# A helical minibinder against a CdiI immunity protein

The starting design is an 82-residue minibinder that rests its first and fourth helices against a CdiI immunity protein domain-containing protein from Bacillaceae.

Target: MARVEERFKTLRYFVDGYYNQSIDDDEFDDRVRDFRDYEPECLVNALRRELADLRTVIAQADRETFKKVEVFLHDNRLRYIEFEDGEAFIERVLCILDETSS

Starting design: SSKRELAAYRLYYPMFYRVGFSPEEAAEAAKEAADFFKEQKAKGLEGEELKRVSMEYLKEKLGIEDPEEVAKSLIKIYNQIQ

Predicted complex (target, then binder):
Amino acid sequence: MARVEERFKTLRYFVDGYYNQSIDDDEFDDRVRDFRDYEPECLVNALRRELADLRTVIAQADRETFKKVEVFLHDNRLRYIEFEDGEAFIERVLCILDETSS
Amino acid sequence: SSKRELAAYRLYYPMFYRVGFSPEEAAEAAKEAADFFKEQKAKGLEGEELKRVSMEYLKEKLGIEDPEEVAKSLIKIYNQIQ
Repeated sequence: MARVEERFKTLRYFVDGYYNQSIDDDEFDDRVRDFRDYEPECLVNALRRELADLRTVIAQADRETFKKVEVFLHDNRLRYIEFEDGEAFIERVLCILDETSS
Repeated sequence: SSKRELAAYRLYYPMFYRVGFSPEEAAEAAKEAADFFKEQKAKGLEGEELKRVSMEYLKEKLGIEDPEEVAKSLIKIYNQIQ
């Protein structure tokens, strides 16, 4: 299995640059839209792929790998994501990435 | 307004983090970039001239060796917050 640092590097970048600066849920959605709107399409597509990979980790009930990813994503642990909340996080980001821009 | 200024800073910051700046460096670079683009607007620069000057700034002042994608992202942000 590839190292989590390689598998989830774009997700880490999204979290560090966009998610960790959000204060509430409304700001979170807008920050996902900012990523979608201002990052190169190759990074948007990479984020989609990495979220699908994480969804597979969750579907396999691989709590050990999920924990490694969560630790990798949050150096200071301000936005810890429980295993049970992982699917909702993924679905929310993917939902926004798949919106038709207005 | 404060909303426009906040949007500029929050949108520029990830672009510098993407190219390897630490959080502190990215925050400072975002602030400097806001001043840089304000100055270029005052000079009337736009289009390909703005892109060229922005790439030179990113490379020479901020040390970003391959600045083209960052420059495009920053200019897109700048154009939309005007």

Helix 1 runs across the target's Tyr13, Asp16, Gly17 and Tyr18, with the binder's Arg10 and Arg18 forming salt bridges to target Glu27 and Glu39, respectively. Helix 4 gathers around target Tyr38. All structures and binding outcomes here are computed predictions, with nothing measured. Each mutation is made in the best design so far, the incumbent, and compared with it.

## The far end of helix 1

What follows from mutating the binder's arginine 18 to glutamine? The design ranks worse. Arginine lies against target Tyr13 and Pro40 while pairing with Glu39. Glutamine is shorter and cannot form that salt bridge, which may be why no reliable pose emerges.

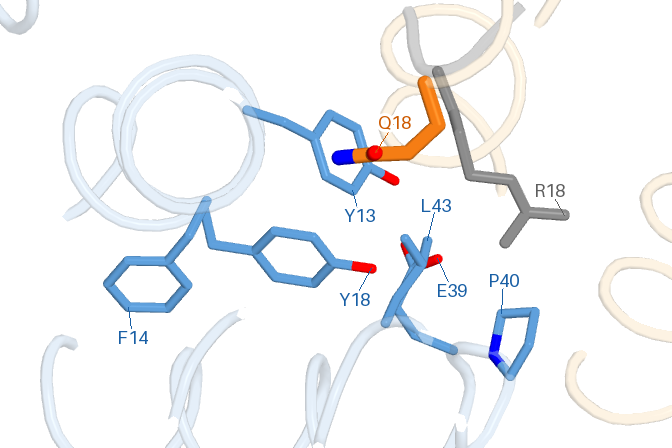
Arginine 18 (gray) to glutamine (orange), overlaid on the earlier pose, with target residues including Tyr13, Glu39 and Pro40 in blue. Throughout, dashed lines are the polar contacts of just the one model drawn; the discussion ignores those that don't recur across predictions.

And arginine 18 to asparagine? This also ranks worse, leaving the binder's placement uncertain. Shorter still and neutral, asparagine probably supplies neither the reach nor the charge for target Glu39.

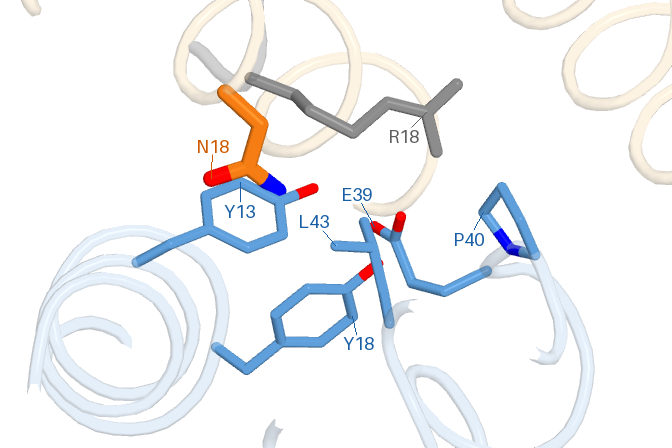
Arginine 18 to asparagine, overlaid on the earlier pose near target Tyr13, Glu39 and Pro40.

How does binder tyrosine 17 to tryptophan fare? It ranks worse, and no dependable complex is predicted. Tyrosine packs against target Tyr13 and Asp16 and hydrogen-bonds to the latter. Tryptophan stays aromatic, but its bulk and missing hydroxyl may spoil that fit.

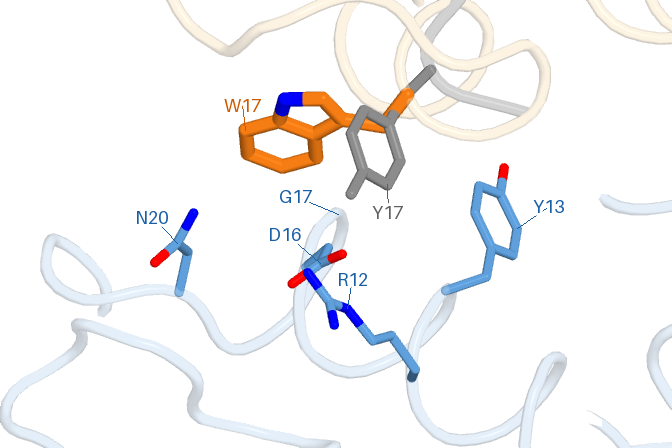
Tyrosine 17 to tryptophan, beside target Tyr13 and Asp16.

## Helices 3 and 4

What does methionine 55 to leucine do in the binder's helix 3? The design ranks far better and becomes the incumbent. Neither residue keeps a steady contact with the target, so the contacts offer no explanation. Leucine, less flexible and well suited to helices, may steady the binder's own fold.

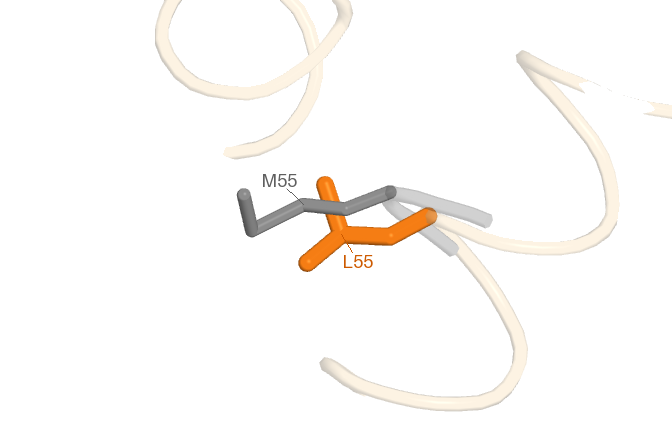
Methionine 55 to leucine, with no target residue near enough to draw.

With Leu55 carried forward, what about isoleucine 77 to proline? The result ranks far worse and has no trustworthy pose. Isoleucine presses against target Tyr38. Proline lacks the backbone NH that a helix needs, so it probably distorts helix 4 as well as changing that packing.

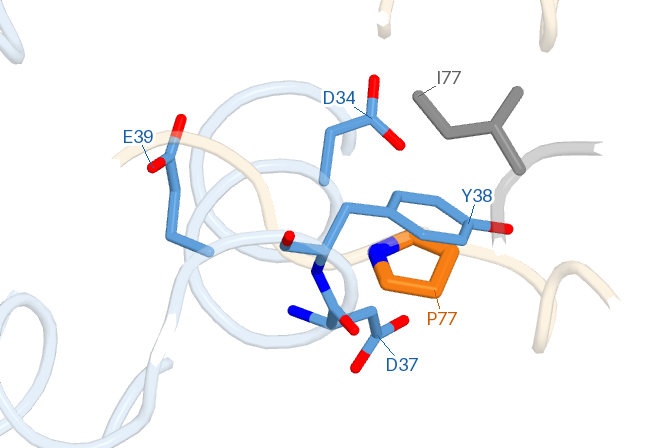
Isoleucine 77 to proline, overlaid on the earlier pose near target Asp37 and Tyr38.

## The middle and far end of helix 1

How does the binder respond to arginine 18 to phenylalanine? It ranks far worse, with no settled placement. A ring could in principle pack against target Tyr13 and Pro40, but it offers Glu39 no countercharge.

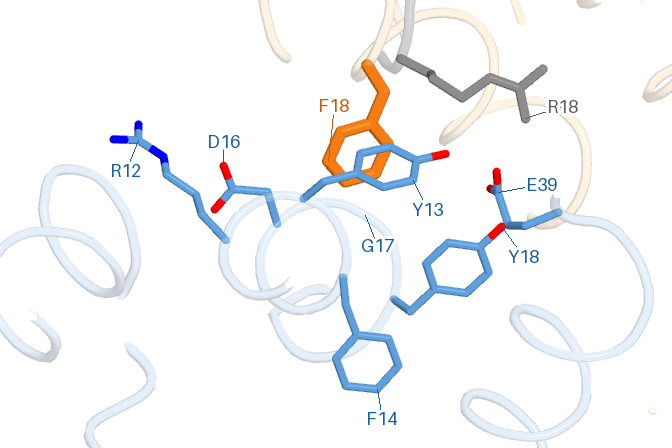
Arginine 18 to phenylalanine, overlaid on the earlier pose near target Tyr13, Tyr18 and Glu39.

What happens on mutating the binder's own tyrosine 13 to serine? This design ranks far worse, and its pose becomes unreliable. The tyrosine only grazes target Asp16 and Gly17, so direct contact explains little. Its ring may instead support neighbouring binder side chains.

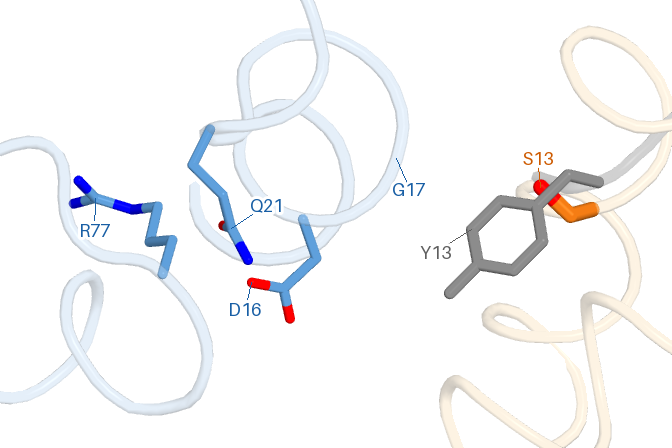
Binder tyrosine 13 to serine, near target Asp16, Gly17 and Gln21.

And binder tyrosine 13 to threonine? Again the design ranks far worse. Threonine makes no lasting target contact, and binder Tyr17 loses its hydrogen bond to target Asp16, although binder Gln80 gains one to target Tyr38. The loss one helical turn away fits a supporting role for the ring.

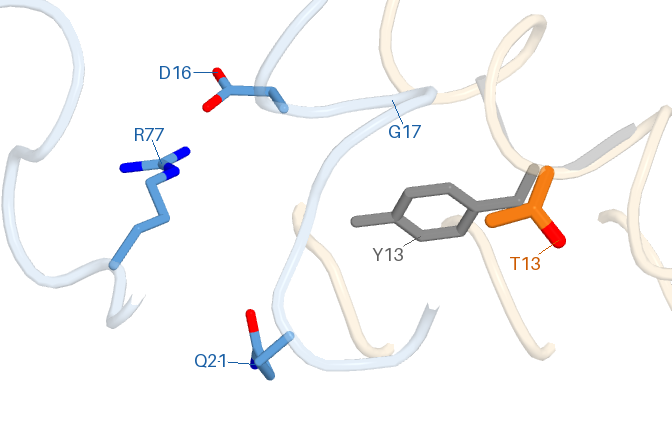
Binder tyrosine 13 to threonine, near target Asp16, Gly17 and Gln21.

## The rim beside target Pro40

Where does glutamate 69 to isoleucine, in helix 4, leave the binder? It ranks far worse. Both side chains only brush target Pro40, and binder Gln80 gains a hydrogen bond to target Tyr38, so the contacts do not account for the drop.

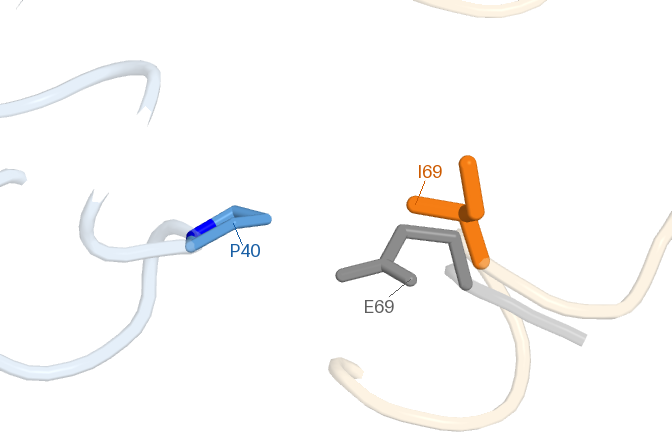
Glutamate 69 to isoleucine, beside target Pro40.

What about glutamate 69 to valine? This too ranks far worse, with the same faint touch on target Pro40 and the same added bond from binder Gln80. Like isoleucine, valine trades a charge for a branched hydrophobic group, apparently with no useful packing in return.

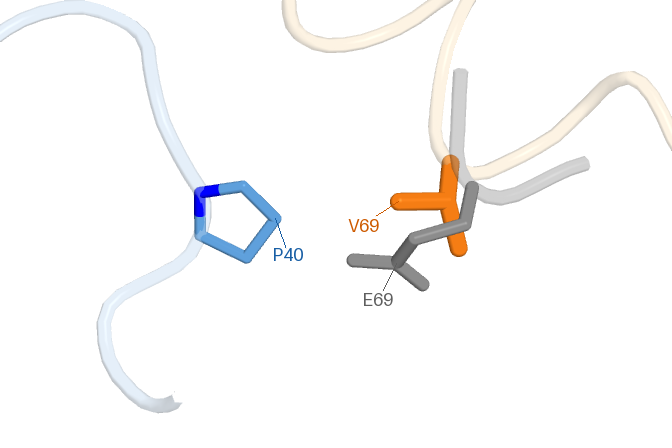
Glutamate 69 to valine, beside target Pro40.

How does glutamate 69 to arginine compare? It ranks far worse, and even the slight contact with target Pro40 gives way to an uncertain pose. These substitutions all remove a negative charge, which may matter within the binder, since acidic residues often stabilize the beginning of a helix.

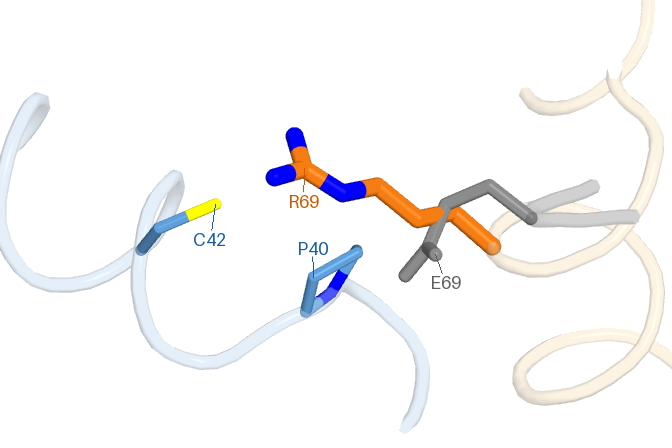
Glutamate 69 to arginine, near target Pro40 and Cys42.

## The contact face of helix 1

What comes of binder methionine 15 to glycine? The design ranks far worse and cannot be placed with confidence. Methionine lies against target Tyr38 and Glu39. Glycine removes that whole side chain and probably loosens the helix too.

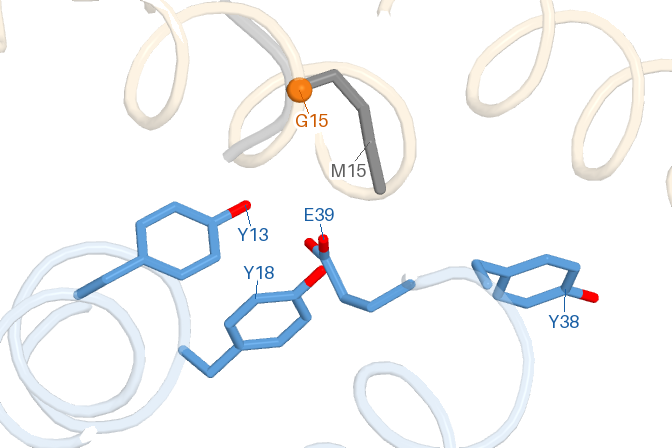
Methionine 15 to glycine, overlaid on the earlier pose near target Tyr38 and Glu39.

How does arginine 18 to lysine turn out? It ranks far worse. Lysine keeps the salt bridge to target Glu39 and the packing on target Tyr13, but loses Pro40. Binder Pro14 gains packing on that tyrosine, while binder Ser73 loses its hydrogen bond to the target's Tyr38 backbone. Charge alone seems insufficient: arginine's broad, flat tip probably matters as well.

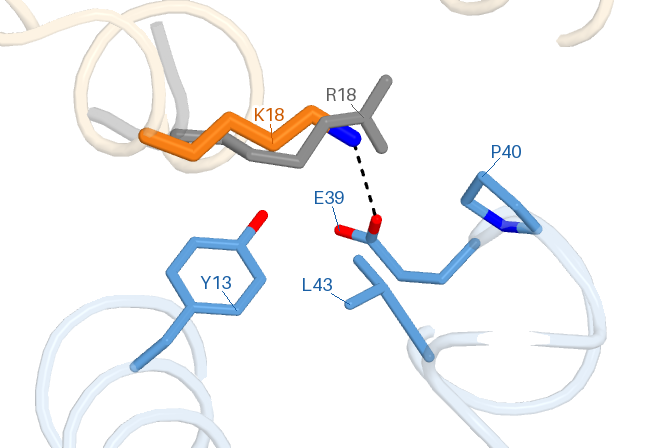
Arginine 18 to lysine, with target Tyr13, Glu39 and Pro40.

What is the effect of binder leucine 11 to glutamine? The mutation ranks far worse, yielding no convincing pose. Leucine packs against target Asp34 and Tyr38, and a polar amide may be costly to bury in its place.

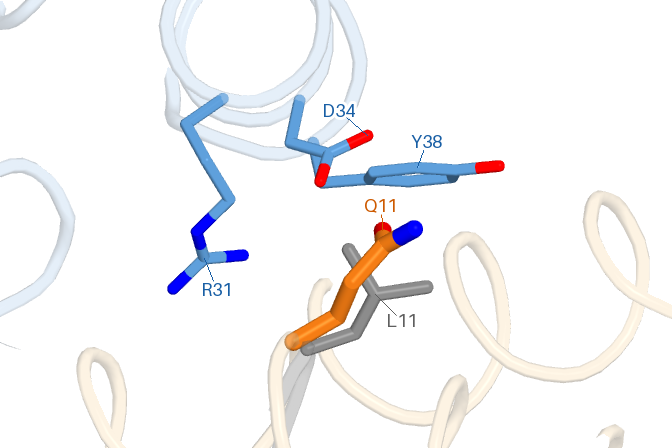
Leucine 11 to glutamine, overlaid on the earlier pose near target Asp34 and Tyr38.

How does tyrosine 17 to tryptophan fare now that Leu55 is present? Against this incumbent it ranks far worse, again without a reliable pose. The site by target Tyr13 and Asp16 still appears to prefer tyrosine's smaller ring and hydrogen-bonding hydroxyl.

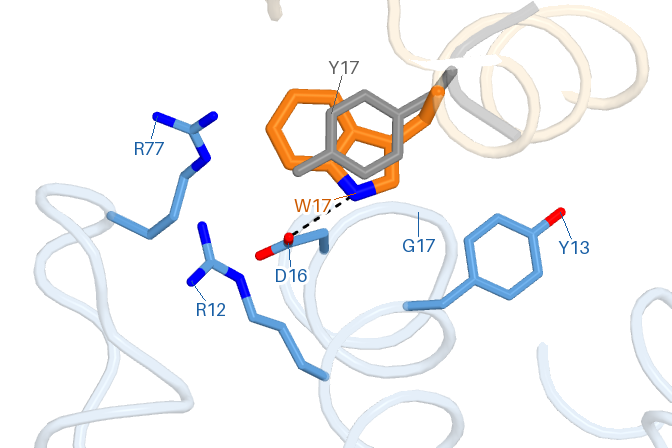
Tyrosine 17 to tryptophan, near target Tyr13, Asp16 and Gly17.

And leucine 11 to alanine? This design ranks better and takes over as incumbent. Alanine keeps the contact with target Tyr38 but leaves Asp34, and binder Ile81 now packs on Tyr38 too. Binder Arg10 loses its salt bridge to target Glu27, and binder Lys76 its hydrogen bond to the target's Asp37 backbone. A small nonpolar residue may let the helices settle around Tyr38, outweighing those losses.

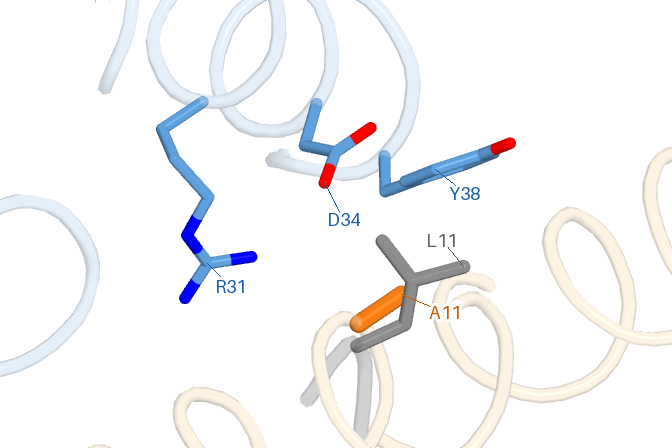
Leucine 11 to alanine, with target Arg31, Asp34 and Tyr38.

## Helix 4 and the centre of the interface

With Ala11 and Leu55 in place, what does lysine 76 to phenylalanine do? It ranks far worse, and the predicted placement is doubtful. Lysine's flexible chain lies along target Tyr38, near acidic Asp37 and Glu39. A rigid, uncharged ring probably suits these surroundings less well.

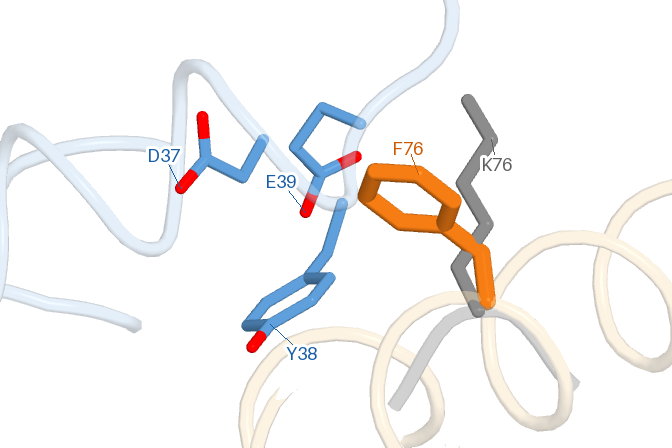
Lysine 76 to phenylalanine, overlaid on the earlier pose near target Asp37, Tyr38 and Glu39.

What follows from glutamate 69 to aspartate? The design ranks better, making it the new incumbent. Contact with target Pro40 remains marginal, while binder Arg10 trades a salt bridge with target Asp34 for one with Glu27. Of the replacements tried here, only aspartate keeps the negative charge, though the local contacts do not show why shortening helps.

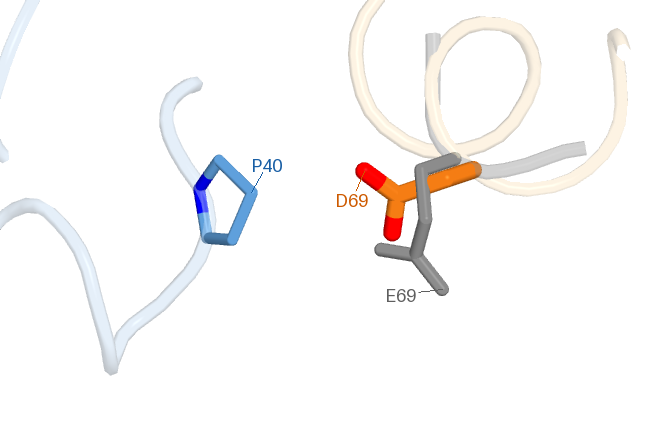
Glutamate 69 to aspartate, beside target Pro40.

How does binder proline 14 to serine perform? It ranks far worse, with no credible pose. Proline packs against target Gly17 and Tyr18, and its backbone hydrogen-bonds to target Tyr13. Its compact nonpolar ring probably fits the space over glycine in a way serine cannot.

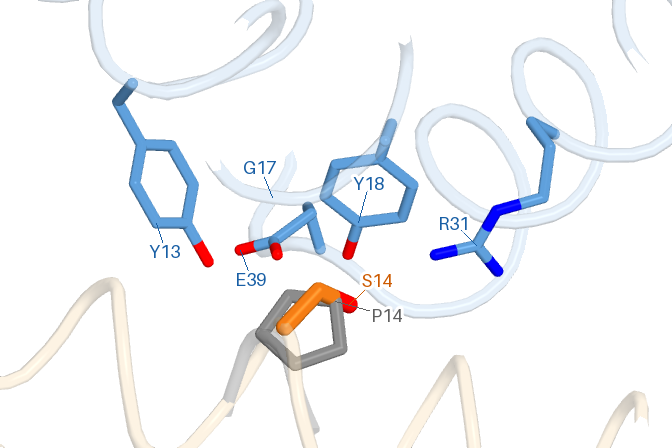
Proline 14 to serine, overlaid on the earlier pose near target Tyr13, Gly17 and Tyr18.

## What this target wants from a binder

The best design combines methionine 55 to leucine, leucine 11 to alanine and glutamate 69 to aspartate. It ranks far better than the start, and its interface is predicted with confidence.

Final design: SSKRELAAYRAYYPMFYRVGFSPEEAAEAAKEAADFFKEQKAKGLEGEELKRVSLEYLKEKLGIEDPEDVAKSLIKIYNQIQ

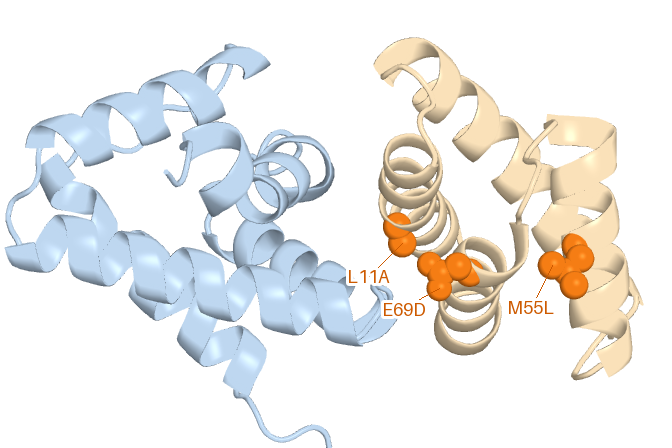
The final complex, with the target pale blue, the binder pale orange and the side chains that differ from the start as orange spheres.

The predictions favor enclosing target Tyr38 with a small nonpolar residue at binder position 11 and the side chains of Met15, Lys76, Ile77, Gln80 and Ile81, while Ser73 bonds to its backbone. Along helix 1, they favor proline at 14 over target Gly17, tyrosine at 17 for target Asp16, and arginine at 18 for target Tyr13, Glu39 and Pro40. Binder Arg10 pairs with target Glu27, though it is never mutated.

Binder positions with little or no target contact also count: the predictions prefer tyrosine at 13, leucine at 55 and an acid, particularly aspartate, at 69. They disfavor glutamine at 11, serine at 14, bulky aromatic replacements at 17 or 76, helix breakers at 15 or 77, and every substitute tried for Arg18, even lysine.